# A nanobody interface with a Clostridium phosphopantetheinyl transferase

This site on a phosphopantetheinyl transferase from Clostridium poses a problem of mixed chemistry. Aromatic patches lie among lysines and acidic residues, so a binder must cover nonpolar surface without stranding charged groups away from water. All structures and outcomes here were computed by a model, not measured.

Target sequence: MVKKIGNFNFIYVKDFYEISSIKIFHKLIKKENVIIIINSNETKNKFPIYKYLTYDETKKSKKYIRKEDRYNFHISHSIVNFLFMQWIGCEVEELPLKKGIFFKPYIDNDYQYKYNITHSKHCIAIIFSNLEVGIDVEYINRDIEHEVIIKGCFHKKEKERQLLNKIEFYRTWVAKEAYIKSIGKGLYKAIDTIYVEKELENYIQMYDEEEKVRQCVYIFEPFKNYIGGICINE

Starting nanobody: EVQLVESGGGLVQPGGSLTLSCAASGSIFDIFAMAWYRQAPGKKRELVAGISEEGSTLYMDSVKGRFTISRDNAKNSVYLQMNSLRAEDTAVYYCAARGGDFYGLHYWGQGTLVTVSS

Predicted structure:
Amino acid sequence: MVKKIGNFNFIYVKDFYEISSIKIFHKLIKKENVIIIINSNETKNKFPIYKYLTYDETKKSKKYIRKEDRYNFHISHSIVNFLFMQWIGCEVEELPLKKGIFFKPYIDNDYQYKYNITHSKHCIAIIFSNLEVGIDVEYINRDIEHEVIIKGCFHKKEKERQLLNKIEFYRTWVAKEAYIKSIGKGLYKAIDTIYVEKELENYIQMYDEEEKVRQCVYIFEPFKNYIGGICINE
Amino acid sequence: EVQLVESGGGLVQPGGSLTLSCAASGSIFDIFAMAWYRQAPGKKRELVAGISEEGSTLYMDSVKGRFTISRDNAKNSVYLQMNSLRAEDTAVYYCAARGGDFYGLHYWGQGTLVTVSS
Repeated sequence: MVKKIGNFNFIYVKDFYEISSIKIFHKLIKKENVIIIINSNETKNKFPIYKYLTYDETKKSKKYIRKEDRYNFHISHSIVNFLFMQWIGCEVEELPLKKGIFFKPYIDNDYQYKYNITHSKHCIAIIFSNLEVGIDVEYINRDIEHEVIIKGCFHKKEKERQLLNKIEFYRTWVAKEAYIKSIGKGLYKAIDTIYVEKELENYIQMYDEEEKVRQCVYIFEPFKNYIGGICINE
Repeated sequence: EVQLVESGGGLVQPGGSLTLSCAASGSIFDIFAMAWYRQAPGKKRELVAGISEEGSTLYMDSVKGRFTISRDNAKNSVYLQMNSLRAEDTAVYYCAARGGDFYGLHYWGQGTLVTVSS
């Protein structure tokens, strides 16, 4: 199923065959963004396990003790690797997999395509773009002690306004994570250097005090009980 | 669910050394990326050093060659060896962790104070 919202093309996939069908979406990525969304509960035996993983990725996958996490790793990396194998014209072990200085993985390619992977519980999301991107999805855990997390690592302005409810917490969290990933930093940027300036239904505008920039994050619902965020870093 | 406890802070003379430790509990440490941050009085929290789940390291420029981050997965611990300490290294040092890109939220310790003074 394909949903288009602005420059975002959301492709809900249940079977690896559907990935091979979308290998022609070069035209979409050059002008727009493509987001592949998968419910891993609905994909049992529909995806290859090892065929499109490098040796190093296969070793890393075995460090995941929970089968669900390992399966999410296999699906997400196989999709990324398969698509780049088709776009570059190489075998999986020939993929130029690299990491940035803060360990964000990327694949060196002449099209300058960028990608980012996220998953939470049974939701897998992968974004492709010609711009630097970040994506984050989170299952809404009703038992989370979100107030402790806010006190520990959120910006002073967010602590002082009032306590966020759990939904507002997750919206803020995915926005910060998507932004931090889009600039290639992950854990290596303190989330208390960023605060929410304005919150709309489908957007969060944030200010980064370190970089002195404002950035918007698109907020979406991949599945019921999940919140996602997408940041395009122009 | 994950708790981080820092230790090893204290008072040290300029040029001295300290080893900070951060013990993690509650989850599988092997898949966590780890970082040390610090916050000096009146300043923002800043990254000091990071170590990936695979053991790749990074450092801020002012500590390169003086500080070493390491991990011991058997002990669920990350360490910051600080040598040739200077007055500007005085700060509260915080450990941070995240289970890779796939395991949700950041975790922070409460901090350990390092004071470098005569």

Numbering runs sequentially along each chain, not by an antibody scheme. In each round, a script made substitutions in the incumbent, the best binder design so far.

## CDR2 and CDR3 at the aromatic patches

Round 1 tested L58N+Y103F, and predicted binding worsened greatly. In the incumbent, binder Leu58 lay against target Phe102, Phe103 and Tyr188, and binder Tyr103 against target Tyr64 and Asp69. The variant could not be placed reliably. A polar amide may suit the aromatic patch poorly, but neither substitution was tested alone.

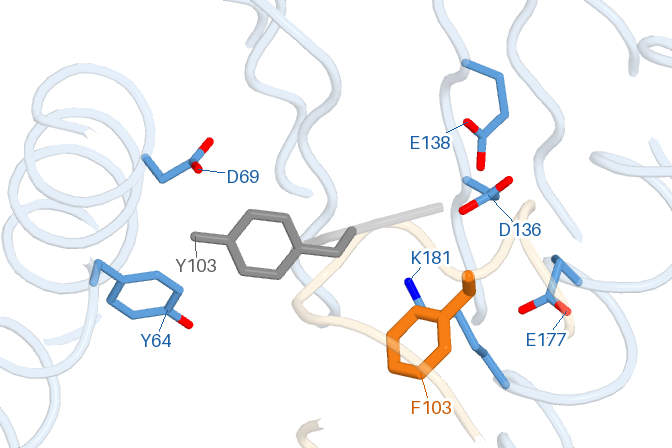
Y103F near target Tyr64 and Asp69, with the variant laid onto the earlier pose (old side chain gray, new orange, target residues blue). Here and below, any dashes link polar atoms that lie close in one sampled model; the text follows the consensus of the predictions, so the two can differ.

In round 2, the L58F+Y103S+H106Y variant was predicted to be a weaker binder than the incumbent. Binder Phe58 kept the same aromatic neighbours, while Ser103 left target Tyr64 and Asp69 for His119. Binder Tyr106 still touched target Trp173 and Leu187 and reached Ile191, but lacked the histidine's hydrogen bond to target Glu177. That loss may have contributed, as may the lost salt bridge between binder Arg45 and target Asp192.

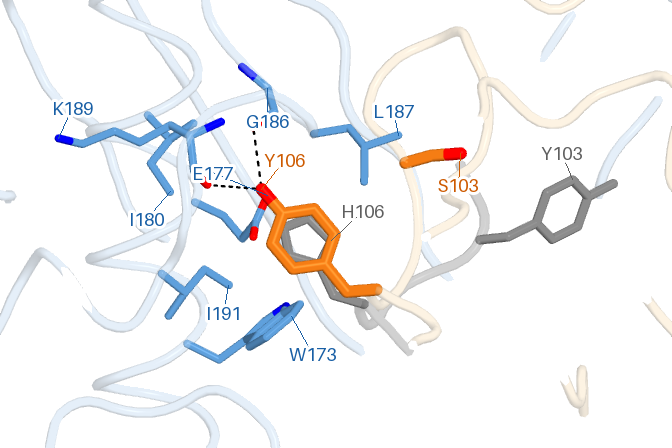
H106Y+Y103S, with target Trp173, Glu177, Leu187 and Ile191.

## CDR1 and CDR3 around target Tyr64

In round 3, the modelled affinity of I28T+F29I+F102G was higher than the incumbent's, and all three substitutions were kept. Binder position 28 stayed against target Ile65, and position 29 still had no stable partner. Binder Phe102 had nestled among target Tyr64, Phe73, His77, Ile117 and His119, whereas Gly102 only grazed target Asp136 and Lys181. The contacts did not explain the gain, although glycine may have let the loop relax.

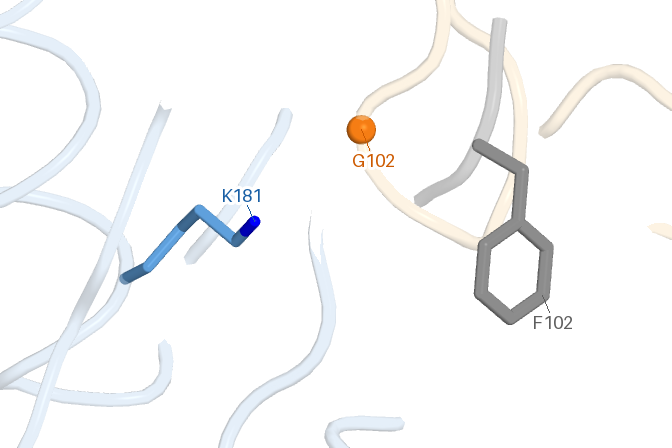
F102G near target Lys181, with the old binder laid onto the new pose.

When round 4 introduced G50L+R98I+Y103L, the computed verdict for binding was severe impairment. No dependable complex emerged. Aliphatic side chains could reproduce neither the salt bridges from binder Arg98 to target Asp136 and Glu177 nor the hydrogen bond from binder Tyr103 to target Asp69. Leucine at binder position 50 may also have crowded target Tyr188.

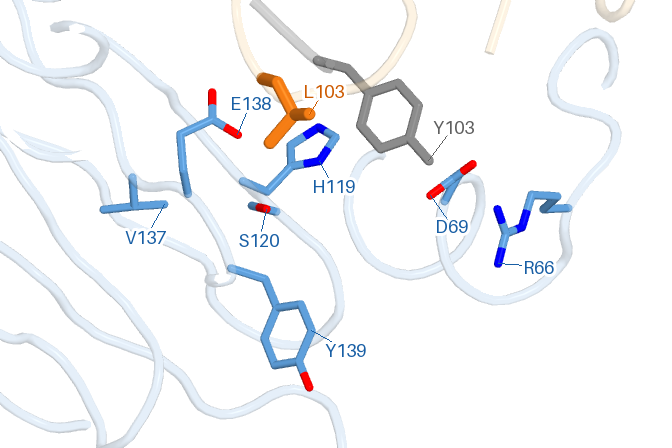
Y103L near target Asp69 and His119, with the variant laid onto the earlier pose.

The T28I+I29F+L58F+Y103F form of round 5 was predicted to grip the target far less tightly. Binder positions 28, 29 and 58 showed no change of partners. Binder Phe103 still met target Asp69 and His119 but, lacking a hydroxyl, lost the hydrogen bond to Asp69. Binder Arg98 approached the like-charged target Lys181, while binder Asp101 gained a salt bridge to target Lys60. These mixed changes singled out no cause.

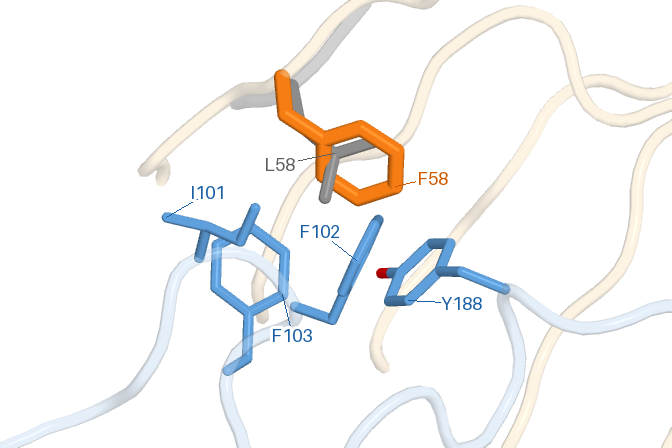
L58F beside target Phe102, Phe103 and Tyr188.

Round 6 examined I31T+D101H, and modelled binding worsened sharply. Binder Thr31 remained against target Lys63 and Tyr64, though with less nonpolar surface to offer. Binder His101 made a backbone hydrogen bond to target Tyr64 but lost the aspartate's bond to target His77. Poorer packing or removal of the carboxylate could have been responsible.

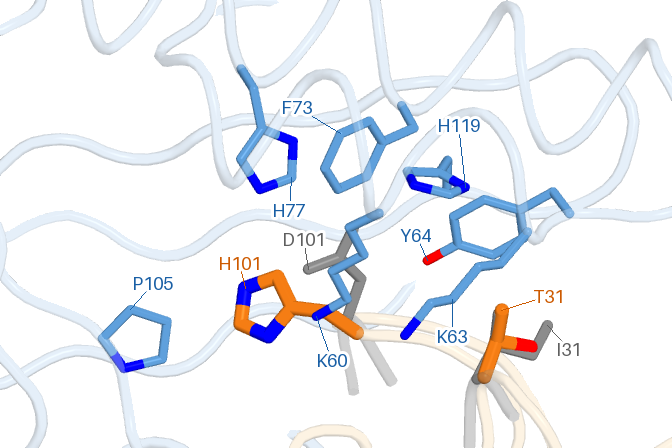
D101H+I31T, with target Lys63, Tyr64 and His77.

In round 7, the A33Y+S52N+D101E variant was computed to be a stronger binder and became the incumbent. Binder Ala33 had only skimmed target Leu187 and Tyr188, whereas Tyr33 reached target Phe103, which binder position 52 continued to touch. Binder Glu101, one methylene longer than aspartate, kept the hydrogen bond to target His77, packed against it and added a backbone bond to target Tyr64. Binder Asp30 and Phe32 also gained contacts, suggesting that the substitutions together seated CDR1 better.

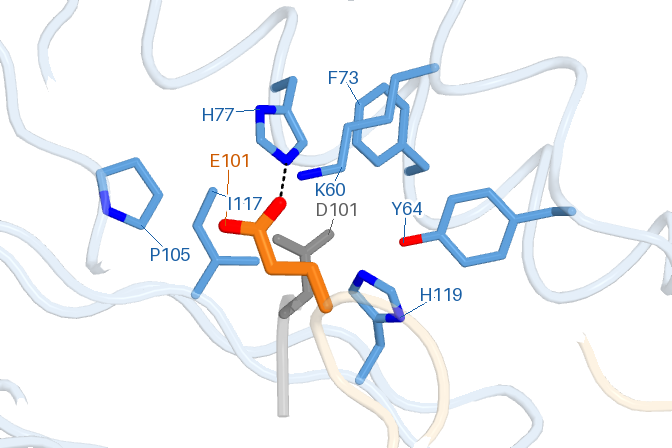
D101E among target Tyr64, Phe73, His77 and His119.

In round 8, the expected affinity of D30F+F32D+L105N was much lower than the incumbent's, and its binding mode was unresolved. Binder Asp30 had hydrogen-bonded to the backbone of target Tyr64 and Ile65, binder Phe32 had covered target Lys60, Lys63 and Tyr64, and binder Leu105 had rested on target Trp173. Each substitution exchanged polar and nonpolar character, so any could have been costly.

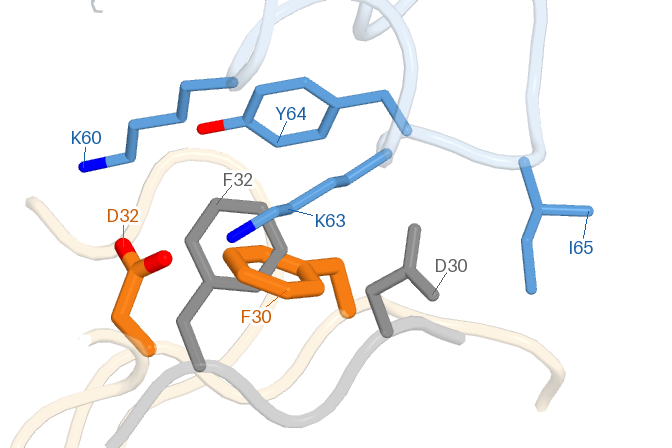
D30F+F32D, with target Lys60, Lys63, Tyr64 and Ile65.

## The surface around target Phe103 and Leu187

With N52I+E54A+R98V introduced in round 9, the predicted verdict was heavily impaired binding. The model found no convincing placement. Alanine removed the charge that had paired binder Glu54 with target Lys99. Branched aliphatic side chains replaced binder Asn52, against target Phe103, and binder Arg98, against target Leu187. The individual effects could not be separated.

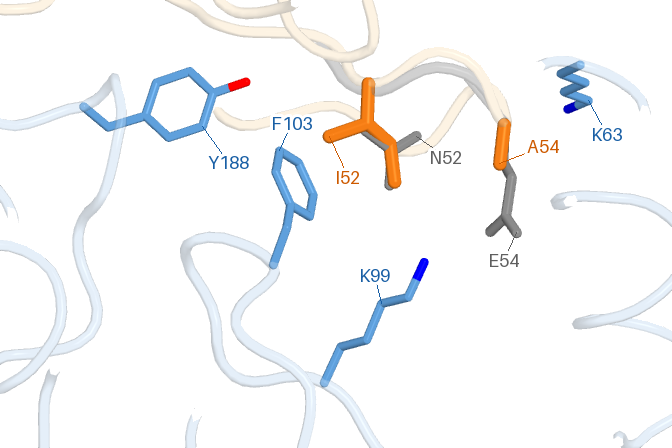
N52I+E54A near target Lys99 and Phe103, with the variant laid onto the earlier pose.

The T28S+Y33A+M34V+H106W form of round 10 gripped the target much less tightly in the model. Binder Trp106 kept the histidine's partners, including the hydrogen bond to target Glu177, while binder Ser28 touched target Ile65 and binder Val34 stayed peripheral. However, binder Ala33 no longer reached target Phe103, and binder Asp30 lost contacts with target Tyr64 and Ile65. A loosened CDR1 was one plausible explanation.

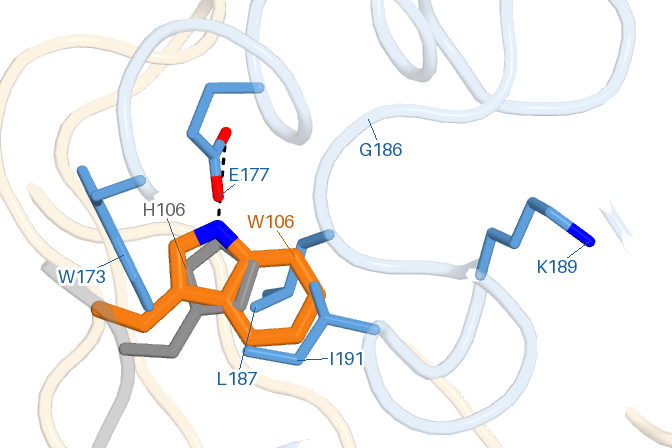
H106W beside target Trp173, Glu177, Leu187 and Ile191.

Round 11 concerned Y33F+A96L+R98E, and computed binding deteriorated greatly, leaving no trustworthy structure. Binder position 33, previously on target Phe103, lost only a hydroxyl, while position 96 gained bulk near target Leu187. The charge reversal at binder position 98, also beside Leu187, may have brought repulsion from target Glu177.

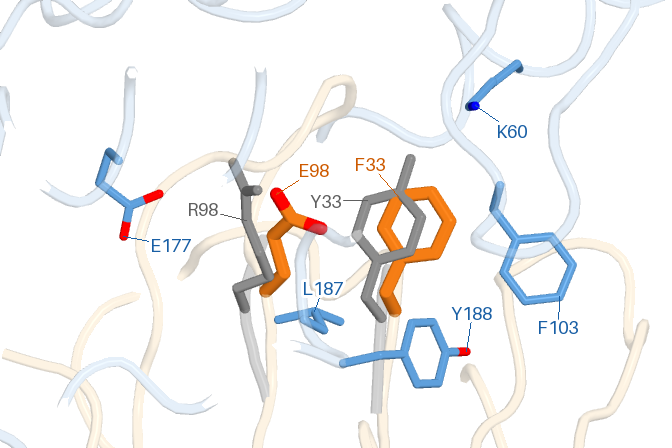
Y33F+R98E, with target Phe103, Glu177 and Leu187.

## CDR1 and CDR2 along the lysine-rich edge

In round 12, the I29F+D30S+F32D+S56D variant was predicted to be a far weaker binder, and its pose was uncertain. Binder Ile29 had made little contact, Asp30 had bonded to the target backbone, and Ser56 had touched target Phe103. As in round 8, aspartate replaced the binder ring covering target Lys60, Lys63 and Tyr64. This recurrence made F32D a suspect without isolating it.

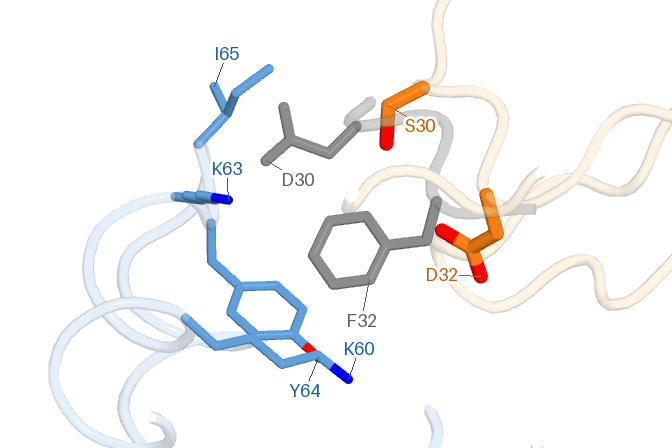
D30S+F32D, with target Lys60, Lys63, Tyr64 and Ile65.

In round 13, the modelled affinity of D30L+A35E+L58M+G102A fell far below the incumbent's, with no reliable geometry to inspect. Leucine at binder position 30 could form no side-chain hydrogen bonds. Glutamate put a charge where binder Ala35 had fitted against target Leu187 and Tyr188, a likely penalty. The milder changes at binder position 58, on the aromatic patch, and position 102, near target His119, could also have contributed.

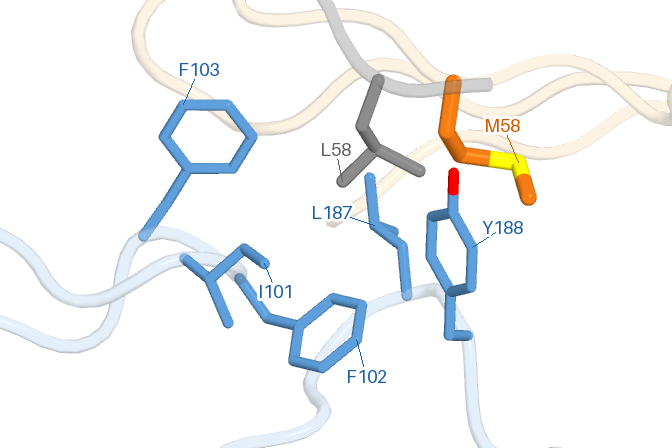
L58M beside target Phe102, Phe103 and Tyr188.

When round 14 introduced D30S+E53D, the predicted verdict for binding was improvement, and both were carried forward. Binder Ser30 gave up the aspartate's packing and bonded to the backbone of target Lys63 and Ile65, instead of Tyr64 and Ile65. Binder Asp53 formed salt bridges with target Lys60 and Lys63, where glutamate had paired only with Lys60. The shorter acid perhaps fitted better between the lysines, although the credit belonged to both substitutions jointly.

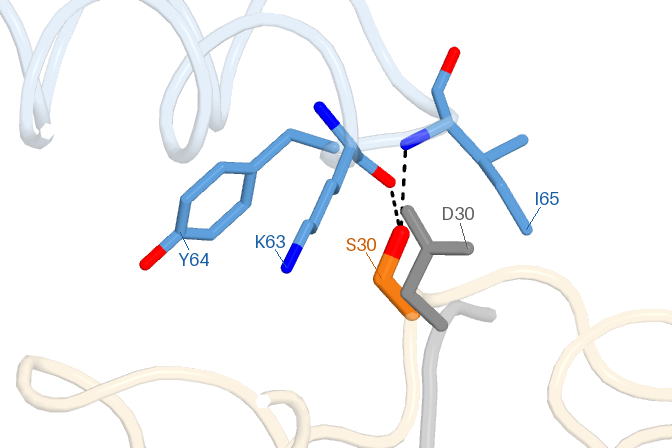
D30S beside target Lys63, Tyr64 and Ile65.

## CDR3 near target His119, Glu138 and Trp173

The F32L+G100A+Y103P form of round 15 was expected to hold the target far less tightly. The pose shifted: binder position 32 left target Lys60, Lys63 and Tyr64 for Leu187, and binder position 103 left target Tyr64, Asp69 and His119 for Ile144, Phe169, Tyr170 and Trp173. Binder Ala100 had no lasting partner, and binder Thr28 and Ser30 lost hydrogen bonds. A stiffer CDR3 and the missing ring at position 32 may have unseated the loops.

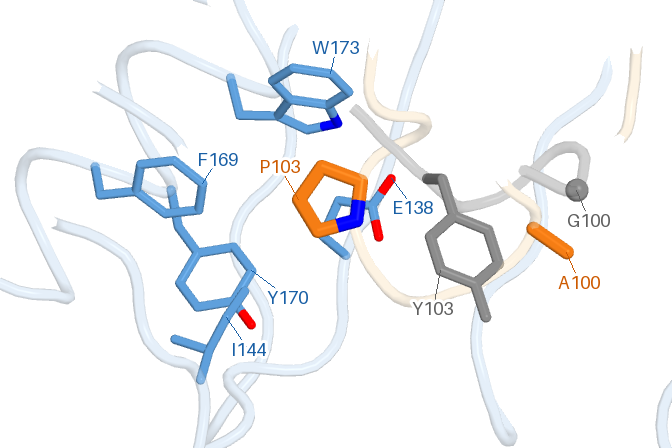
Y103P+G100A near target Ile144, Phe169 and Trp173, with the old binder laid onto the new pose.

Round 16 tested Y33L+S56D+Y103S+G104N, and predicted binding improved, so the set was retained. Binder Leu33 kept target Tyr188 but released Phe103, and binder Asp56 added a salt bridge to target Lys99. Binder Ser103 surrendered the tyrosine's packing and its bond to target Asp69. Whereas binder Gly104 had made a backbone bond to target Trp173, Asn104 hydrogen-bonded to target Thr118, Asp136 and Glu138 and the backbone of His119 and Val137. An amide both donates and accepts hydrogen bonds, which probably suited these polar strands and may have offset the lost tyrosine.

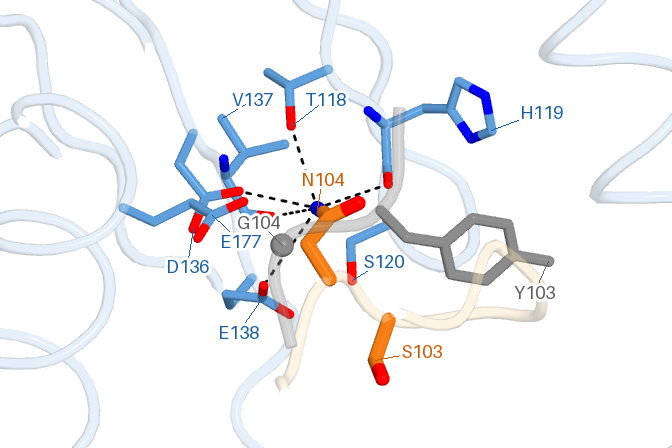
G104N+Y103S, with target Thr118, His119, Asp136, Val137 and Glu138.

## The assembled interface

The round 16 design was the best overall, with a confidently modelled interface and far better predicted binding than the start. It carried I28T+F29I+D30S+A33L+S52N+E53D+S56D+D101E+F102G+Y103S+G104N.

Final nanobody: EVQLVESGGGLVQPGGSLTLSCAASGSTISIFLMAWYRQAPGKKRELVAGINDEGDTLYMDSVKGRFTISRDNAKNSVYLQMNSLRAEDTAVYYCAARGGEGSNLHYWGQGTLVTVSS

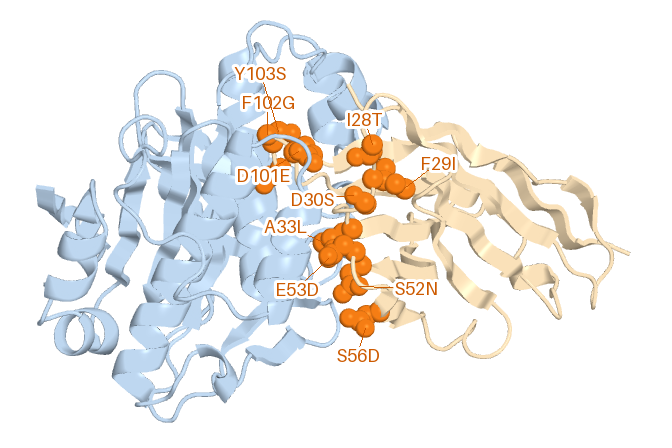
The final complex, with the target pale blue, the binder pale orange and side chains that differ from the start as orange spheres.

The predictions favored a nonpolar centre, with binder Leu33, Ala35, Tyr37, Leu47 and Leu58 around target Tyr188. Binder Leu105 and His106 covered target Trp173, and binder Arg98 and His106 engaged target Glu177. At the edge, the preference was for acids at binder positions 53, 54 and 56, facing target Lys60, Lys63 and Lys99. In CDR3, it was for glutamate at 101, small residues at 102 and 103, and an amide at 104.

The predictions disfavored sets that replaced binder Phe32, Leu58, Arg98 or His106, put a charge at position 35, or placed proline in CDR3. These cautions rest on combined substitutions, and context mattered: D30S, S56D and Y103S each appeared in a rejected variant before being retained with different partners.